Side-chain swaps in a nanobody against a glyoxalase superfamily protein

The surface this nanobody covered had a greasy patch of phenylalanines and prolines, a helix presenting a glutamate and an arginine, and a pair of aspartates near a proline-rich loop. It belongs to a Glyoxalase/Bleomycin resistance protein/Dioxygenase superfamily protein from Pseudomonadota. Every structure and outcome here was computed, and none was measured at the bench.

Target sequence: MATNPAPADCRMTRSASYFLVDDVFATAEFYRDVLGFTFDEFFGVPPSFVMVQRDDVTIMFRQVRPPRAAVARPNSTIMDETFDTYIHVSNVDQLAAELRAKKADIVEGPVDRIYDMRELLVRDCNGYVIAFGQG

Starting nanobody: QVQLVESGGGLVQPGGSLRLSCAASGFTFSDLVLNWYRQVPGQGLEWVTSITRDGMKYYADSVKGRFTVSRDNPKSTVSLQMNSLKPEDTGVYYCMAYKHGNGEDQHWGQGTQVTVSS

Backbone model:
């Protein structure tokens, strides 16, 4: 049997969500203290951008500045039963226990979905909803 | 009614020091992010430093190592210690505060003049 040709050299590997927030300091602290992320430094003058990380997951936040009146616009402000980003996790039940201990705002779950994922939905300090899924 | 009042400005020779203070009223002070900005002649408003609710401190590159921000929650004050002052530090220094999590609702003081001149 002949071997198939090798895949293309460019492989997509990871994604990172990018959210607008009203206070980048407060957001970074929430992700550290409640959701178990870490962050290193802020960027911008004044500081207005941060990346938070946990394991292989990165989320980016940028602070909205006047005169722009817009604030965070989570999908849940438009339609029920939505989320703003999806993170695959290895043990969603253990994460739920961790986040309950940190008094996180658990919107739903863990719950088994018909598409073979077990999911936990958590609202952050900006109203964004993060879905954590285990396959 | 929320108010911020800066003090401690003045005339100083290059290489000298000044300590600015900003008194806040009408806030829950411990909840504030506190900031210093300056208006330098011929330039726009320039961010100088921030101190968060939890006491993390951030500085503009032009002032790192020379300026130190601090807060005194019991006295409802934020301070800016300015050392090794240069003529380019001359300007009107403004205190700005917003409540943690609410960065669009900014409150500004009236400013205090700092002049660095021989």
């Amino acid at each position: 049997m002949a071997t198939n040709p090798a895949p293309a050299d460019c492989r997509m590997t990871r994604s990172a969500s990018y959210f607008l927030v009203d206070d980048v300091f407060a957001t970074a602290e929430f992700y550290r203290d409640v959701l178990g992320f870490t962050f290193d430094e802020f960027f911008g003058v004044p500081p207005s951008f941060v990346m938070v990380q946990r394991d292989d997951v990165t989320i980016m936040f940028r602070q909205v500045r006047p005169p722009r009146a817009a604030v965070a616009r989570p999908n849940s402000t438009i339609m029920d039963e939505t989320f703003d980003t999806y993170i695959h996790v290895s043990n969603v039940d253990q994460l739920a226990a961790e986040l309950r201990a940190k008094k996180a705002d658990i919107v739903e779950g863990p719950v088994d979905r018909i598409y073979d994922m077990r999911e936990l939905l958590v609202r952050d300090c900006n109203g964004y909803v993060i879905a954590f899924g285990q396959g | 009614q929320v108010q911020l009042v800066e003090s401690g400005g003045g005339l100083v020779q290059p290489g000298g020091s000044l300590r600015l203070s900003c008194a806040a009223s009408g806030f829950t002070f411990s909840d504030l992010v506190l900031n210093w900005y300056r208006q330098v002649p011929g330039q726009g408003l320039e961010w100088v430093t921030s101190i968060t609710r939890d006491g993390m401190k951030y500085y503009a590159d032009s002032v790192k190592g020379r300026f130190t921000v601090s807060r005194d929650n019991p006295k409802s004050t934020v301070s800016l210690q300015m050392n090794s002052l240069k003529p380019e530090d001359t300007g009107v220094y403004y205190c700005m505060a917003y409540k943690h999590g609410n960065g669009e609702d900014q409150h500004w003081g009236q400013g205090t003049q700092v002049t660095v001149s021989s």

Residues are numbered sequentially along each chain, with no antibody scheme. Each trial was built on the incumbent, meaning the best design so far, and compared with it. Swapped residues always belong to the binder, and the partners they touched belong to the target.

1. The first trial put tryptophan in place of Val33, valine in place of Ser50, histidine in place of Lys99 and aspartate in place of His100. Val33 (CDR1) and Ser50 (CDR2) had rested against target Phe25, while in CDR3 Lys99 grazed Asp23 and His100 leaned on Ala26. In the prediction, these swaps seemed strongly unfavorable to binding and were dropped. No reliable pose emerged. Crowding around Phe25 or an extra acid near target Asp23 and Glu29 could have been responsible.

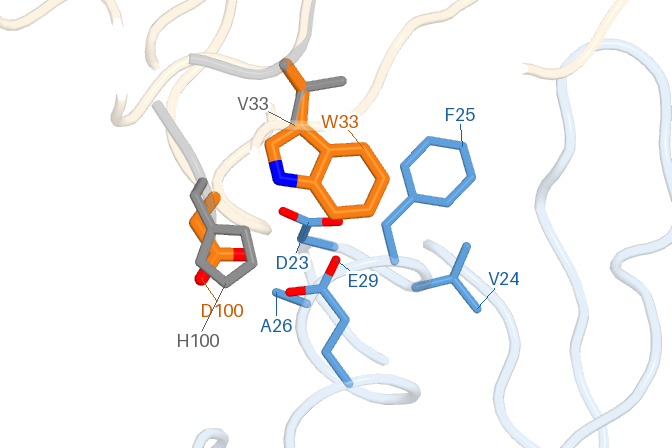
Tryptophan in place of Val33 and aspartate in place of His100, overlaid on the earlier pose near target Phe25 and Ala26, with old side chains gray, new ones orange and target residues blue. Each close-up shows one of several predicted models, with close polar atoms joined by dashes; the description keeps to bonds found in a majority of the models.

2. Leucine went in place of Ser50, which had touched target Phe25, and serine in place of CDR3's Tyr98, which had lain against Asp23. With these swaps, the complex was predicted to stay about as strong as before, and the incumbent remained. The pose shifted, with Leu50 reaching Phe25 and Pro47 and Ser98 finding no steady partner. The binder lost backbone hydrogen bonds to target Asp22, but its Arg53 gained a salt bridge to Asp23 and its Gly101 a hydrogen bond to Gln63. Gains and losses may have cancelled.

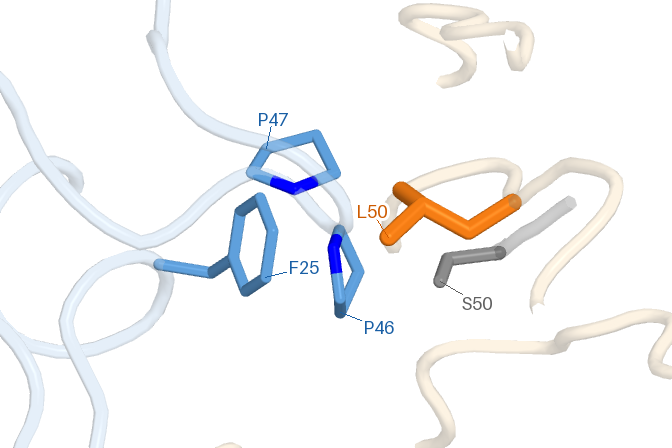
Leucine in place of Ser50, beside target Phe25, Pro46 and Pro47.

3. Tyrosine was tried in place of His100, the CDR3 residue lying against Ala26 on the target helix. Taken alone, this variant was predicted to bind far less tightly than the incumbent and was discarded. It could not be placed with confidence, so it is only an inference that the larger ring lacked room beside the helix.

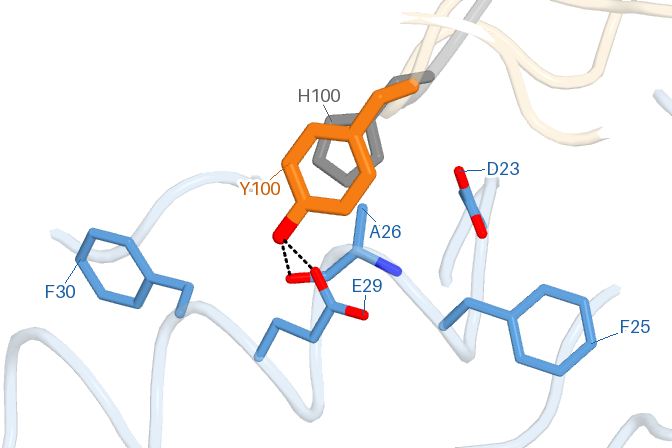
Tyrosine in place of His100, near target Asp23, Ala26 and Glu29.

4. Leucine in place of Arg53 came with threonine in place of Tyr98. The CDR2 arginine had formed a salt bridge with target Glu29, and the tyrosine had covered Asp23. Judged against the incumbent, the variant's modelled hold was much looser, and neither swap was kept. Its pose was uncertain. Leucine cannot pair with an acid and threonine has little of tyrosine's reach, so either loss might have mattered.

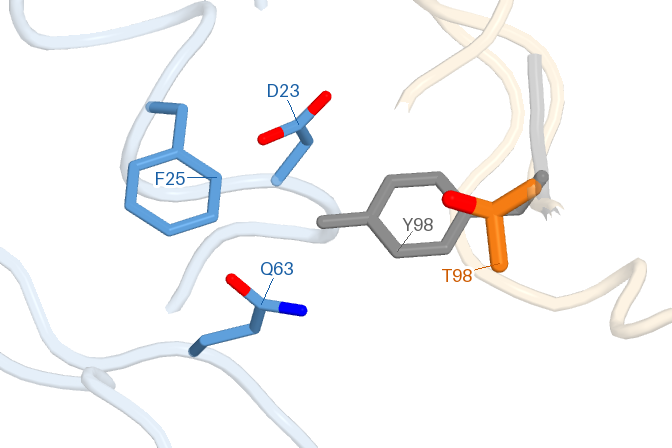
Threonine in place of Tyr98, overlaid on the earlier pose near target Asp23, Phe25 and Gln63.

5. The only swap was asparagine in place of Thr52, a CDR2 residue that sat against target Phe25. Relative to the incumbent, it greatly weakened the predicted association, so threonine stayed. No dependable arrangement was found. Threonine offers an aromatic ring a methyl group on a compact branch, which a longer, more polar amide probably could not imitate.

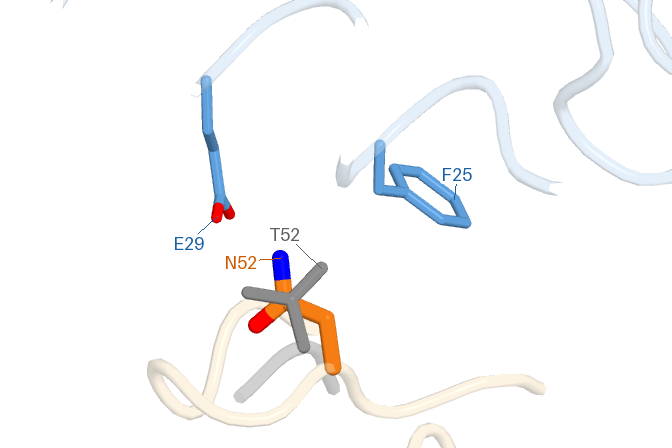
Asparagine in place of Thr52, with target Phe25 and Glu29.

6. In CDR3, tyrosine went in place of Lys99 and isoleucine in place of Gln106. The old residues had only brushed target Asp23 and Pro66, respectively. Placed in the incumbent, the pair seemed unfavorable to predicted binding and was set aside. There was no trustworthy pose, and such faint contacts explained little. Removing a positive charge near an acidic surface may have contributed.

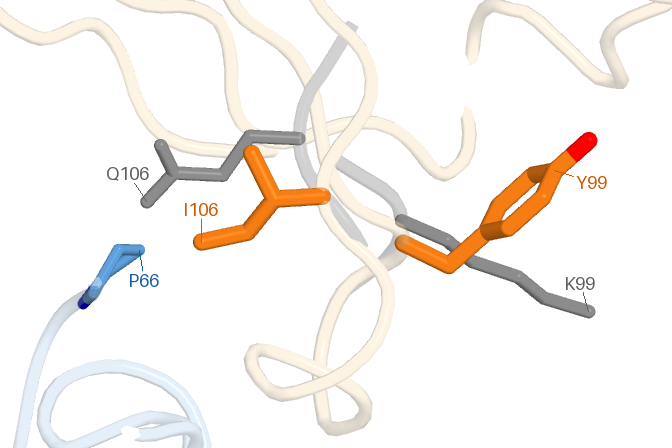
Isoleucine in place of Gln106 and tyrosine in place of Lys99, with target Pro66.

7. Histidine was put in place of Tyr98, whose ring had rested on target Asp23. Owing to this swap, the computed complex weakened sharply, and tyrosine was retained. The variant had no convincing pose. A strict need for tyrosine would not explain this, since serine had been tolerated here in trial 2. Perhaps the accompanying Leu50 and shifted pose had compensated on that occasion.

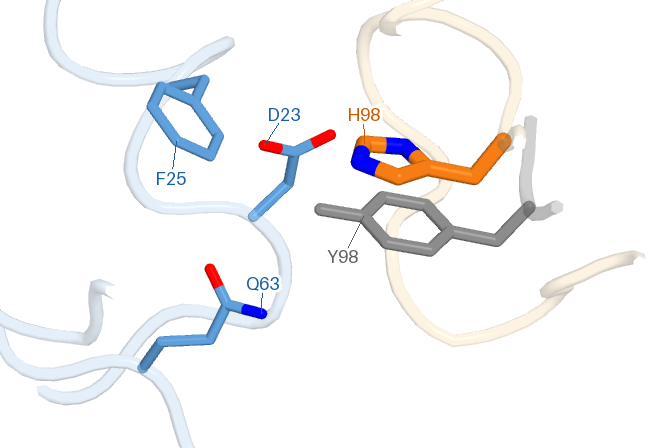
Histidine in place of Tyr98, near target Asp23, Phe25 and Gln63.

8. Tyrosine went in place of Gly103, a CDR3 residue that had offered only a backbone hydrogen bond to target Asp22. Taken alone, the variant was predicted to bind more tightly, and it became the incumbent. Tyr103 kept that bond and laid its side chain against Asp22, Asp23, Gln63 and Pro66, although binder Tyr58 lost touch with target Pro47. The ring probably covered surface that glycine had left bare.

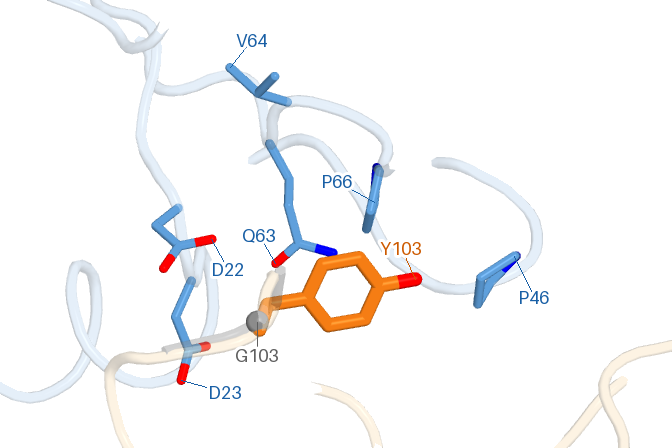
Tyrosine in place of Gly103, among target Asp22, Asp23, Gln63 and Pro66.

9. Alanine in place of Gly101 was paired with tryptophan in place of Tyr103. The glycine's backbone had bonded to target Asp23, while the tyrosine spanned Asp22, Asp23, Gln63 and Pro66. Judged against the incumbent, the predicted hold was far looser, and both swaps were dropped. Ala101 kept its backbone bond, but Trp103 touched only Pro66, and binder Glu104 lost its backbone bond to Asp22. The bulkier indole may have fitted poorly, though alanine could also have strained the loop.

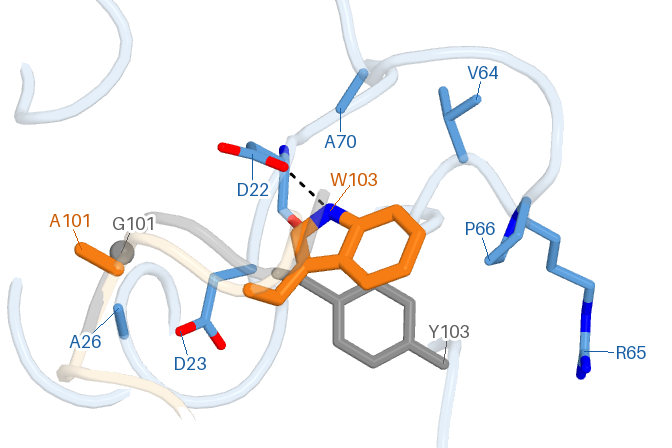
Tryptophan in place of Tyr103 and alanine in place of Gly101, near target Asp22, Asp23 and Pro66.

10. Lysine went in place of CDR2's Tyr58, which had met target Phe25 and Phe42, and isoleucine in place of Tyr103, between the aspartates and Pro66. Relative to the incumbent, this greatly weakened the modelled association and was rejected. Lys58 still reached both phenylalanines, but Ile103 touched only Asp22 and Asp23. Binder positions 103 and 104 lost their backbone bonds to Asp22, and binder Val33 came away from Phe25. A charge on the greasy patch and a poorly anchored CDR3 were both plausible costs.

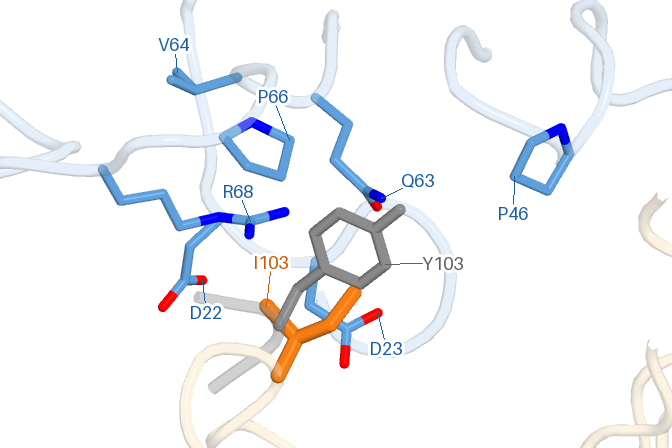
Isoleucine in place of Tyr103, with target Asp22, Asp23, Gln63 and Pro66.

11. Threonine was put in place of both His100 and Glu104. The histidine had leaned on target Ala26. The glutamate had touched Arg68 and bonded to Asp22 through its backbone, holding two negative charges close together. These swaps seemed favorable to predicted binding and were carried forward. Thr100 only skimmed Asp23 and Ala26, whereas Thr104 kept the backbone bond, added another hydrogen bond to Asp22 and touched Val64. Binder Tyr103 gained a bond between its backbone and that of Asp22, and binder Gln106 settled against Pro66. Relief of charge repulsion was a likely contributor, although neither swap was tested alone.

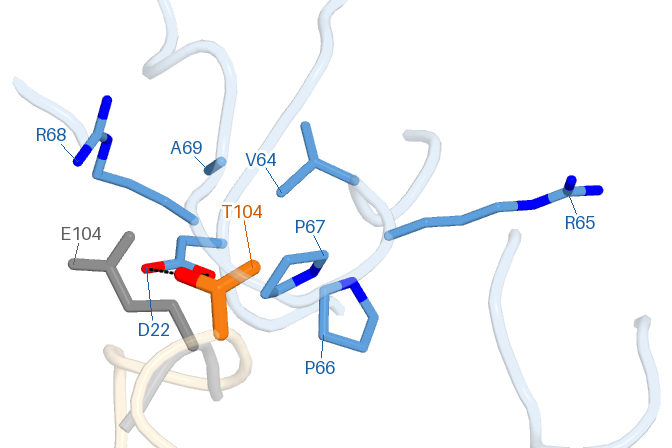
Threonine in place of Glu104, near target Asp22, Val64 and Arg68.

12. Methionine in place of Tyr98 came with glutamate in place of Thr100. The tyrosine had lain on target Asp23, and the threonine had lightly touched Asp23 and Ala26. Owing to the pair, the predicted complex weakened severely, and the incumbent stood. No pose was reliable enough to interpret. Like the aspartate in trial 1, Glu100 may have been repelled by the target's acids, but losing the ring at binder position 98 could have sufficed.

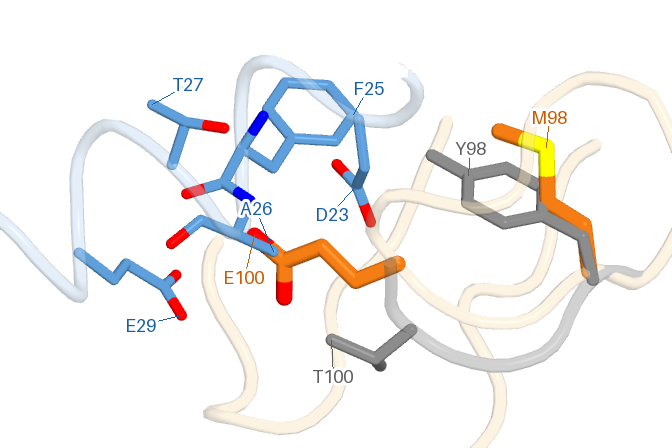
Methionine in place of Tyr98 and glutamate in place of Thr100, overlaid on the earlier pose near target Asp23, Ala26 and Glu29.

13. Tryptophan went in place of Val33 and glycine in place of Tyr58. Both old residues had touched target Phe25, and the tyrosine also met Phe42. This variant was expected to bind far less tightly than the incumbent and went no further. Its placement was unresolved. Tryptophan may have crowded Phe25 while glycine stripped away an aromatic partner, but the two effects could not be separated.

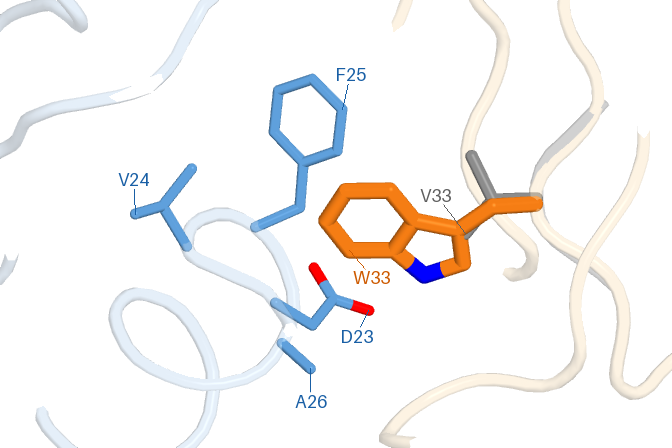
Tryptophan in place of Val33, overlaid on the earlier pose beside target Phe25 and Ala26.

14. Threonine in place of CDR2's Lys57, which had no steady partner, accompanied arginine in place of Tyr103, which had bonded to target Asp22 and touched Gln63 and Pro66. Judged against the incumbent, the computed hold was firmer, so both were adopted. Arg103 formed a salt bridge with Asp22, hydrogen bonded to the backbones of Asp22 and Val64, and lay along Gln63 and Pro67. Binder Thr104 gave up Asp22 and gained Pro67, while binder Arg53 and Tyr58 regained Glu29 and Pro47, respectively. Arginine's reach and charge plausibly suited this acidic spot, though Thr57 may have helped indirectly.

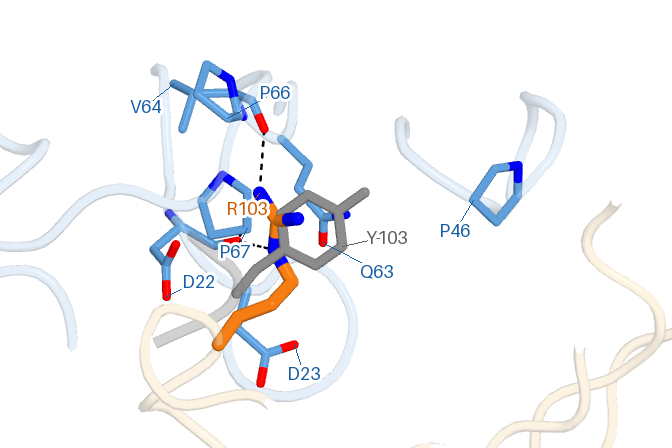
Arginine in place of Tyr103, among target Asp22, Gln63, Val64 and Pro67.

15. This trial put aspartate in place of Ser30, proline in place of both Asn102 and Arg103, and glutamate in place of Thr104. Ser30 in CDR1 had made no lasting contact, Asn102 had grazed the target aspartates, Arg103 had paired with Asp22, and Thr104 had touched Pro67, Arg68 and Ala69. Relative to the incumbent, the set greatly weakened the predicted association and was discarded. No clear pose remained. Prolines restrict a loop and lack a backbone hydrogen to donate, and trading a positive charge for acids probably compounded the problem.

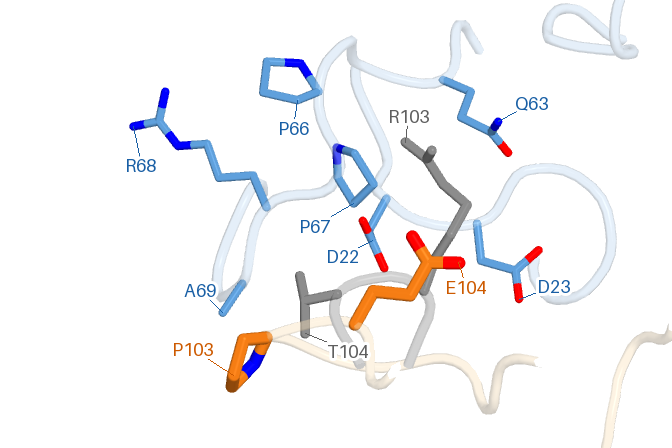
Proline in place of Arg103 and glutamate in place of Thr104, overlaid on the earlier pose near target Asp22, Pro67 and Arg68.

16. Leucine went in place of both Gly101 and Arg103, which had bonded to target Asp23 and to Asp22 and Val64, respectively. In the incumbent, these swaps seemed highly unfavorable to modelled binding, and neither was kept. The pose was again doubtful. Leucine could not reproduce arginine's salt bridge or side-chain hydrogen bonds, and the loop may also have needed glycine's flexibility.

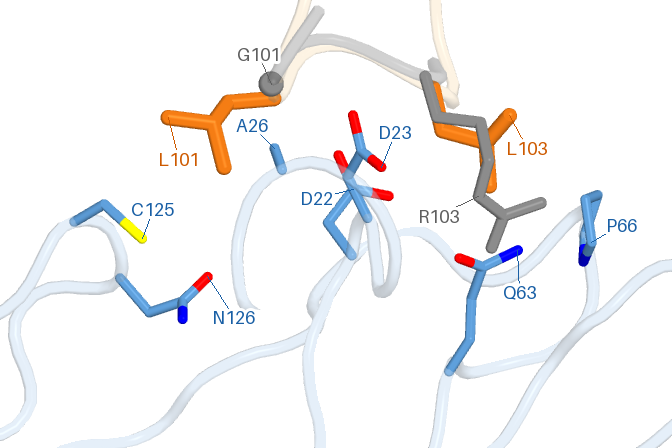
Leucine in place of both Arg103 and Gly101, near target Asp22, Asp23 and Gln63.

17. Lysine went in place of Arg53, serine in place of both Asp54 and Thr100, and phenylalanine in place of Tyr58. Arg53 had paired with target Glu29, while Asp54 had paired with Arg32 but sat near Glu29's like charge. Tyr58 had touched Phe25, Phe42 and Pro47, and Thr100 had met Ala26. Owing to these swaps, the predicted complex strengthened, and the variant became the incumbent. Ser54 hydrogen bonded to both Glu29 and Arg32, Phe58 kept the tyrosine's partners, and Lys53 and Ser100 made only glancing contact. Target Glu29 also gained a hydrogen bond from binder Thr52 and contact with binder Met56. Neutral hydrogen bonding may have suited the helix better than salt bridges mixed with repulsion, but no swap was isolated.

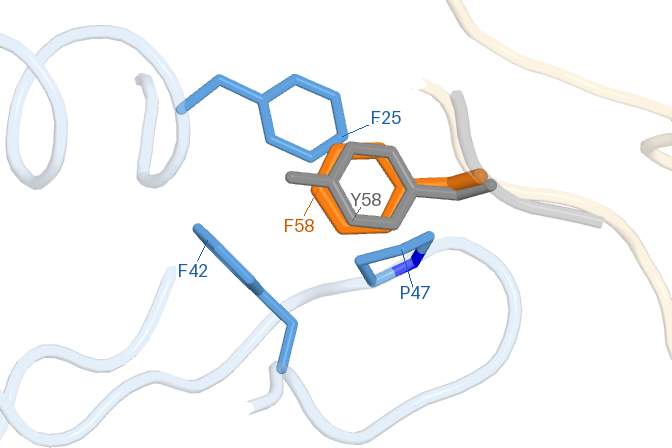
Phenylalanine in place of Tyr58, beside target Phe25, Phe42 and Pro47.

The design from trial 17 was the best overall, with a confidently modelled interface and far better predicted binding than the start. It carried Lys53, Ser54, Thr57, Phe58, Ser100, Arg103 and Thr104.

Final nanobody: QVQLVESGGGLVQPGGSLRLSCAASGFTFSDLVLNWYRQVPGQGLEWVTSITKSGMTFYADSVKGRFTVSRDNPKSTVSLQMNSLKPEDTGVYYCMAYKSGNRTDQHWGQGTQVTVSS

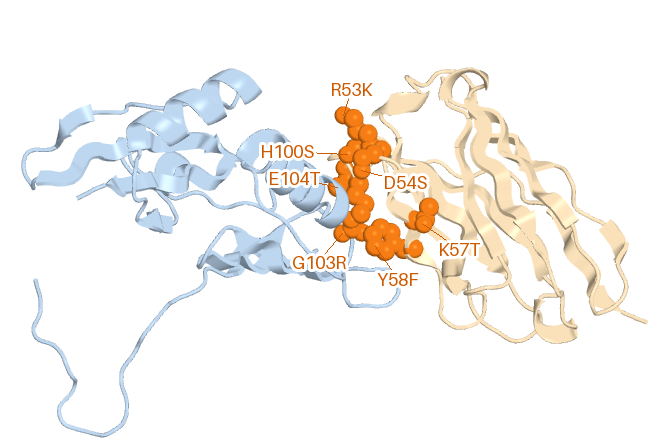
The whole final complex, with the target pale blue, the binder pale orange and side chains that differ from the start as orange spheres.

On the target's greasy patch, the predictions favored compact binder residues around Phe25 (Val33, Ser50 and Thr52) and an aromatic ring at binder position 58. The binder's Met56 covered target Phe39 and Phe42, and its framework Trp47 covered target Val45 through Pro47. Beside the target helix, they favored small, neutral, polar residues at binder positions 54 and 100. At the target aspartates, they favored keeping binder Tyr98 and Gly101, with threonine at 104 and a side chain at 103 that reached Gln63 while preserving the backbone bond to Asp22, as tyrosine and arginine did. Of the gains, only tyrosine at 103 was tested alone.

The clearest binder swaps to avoid were asparagine at 52, histidine at 98 and tyrosine at 100. Less directly, the predictions for combined swaps argued against tryptophan at 33, loss of the ring at 58, acids at 100 or 104, and tryptophan, proline or aliphatic side chains at 103.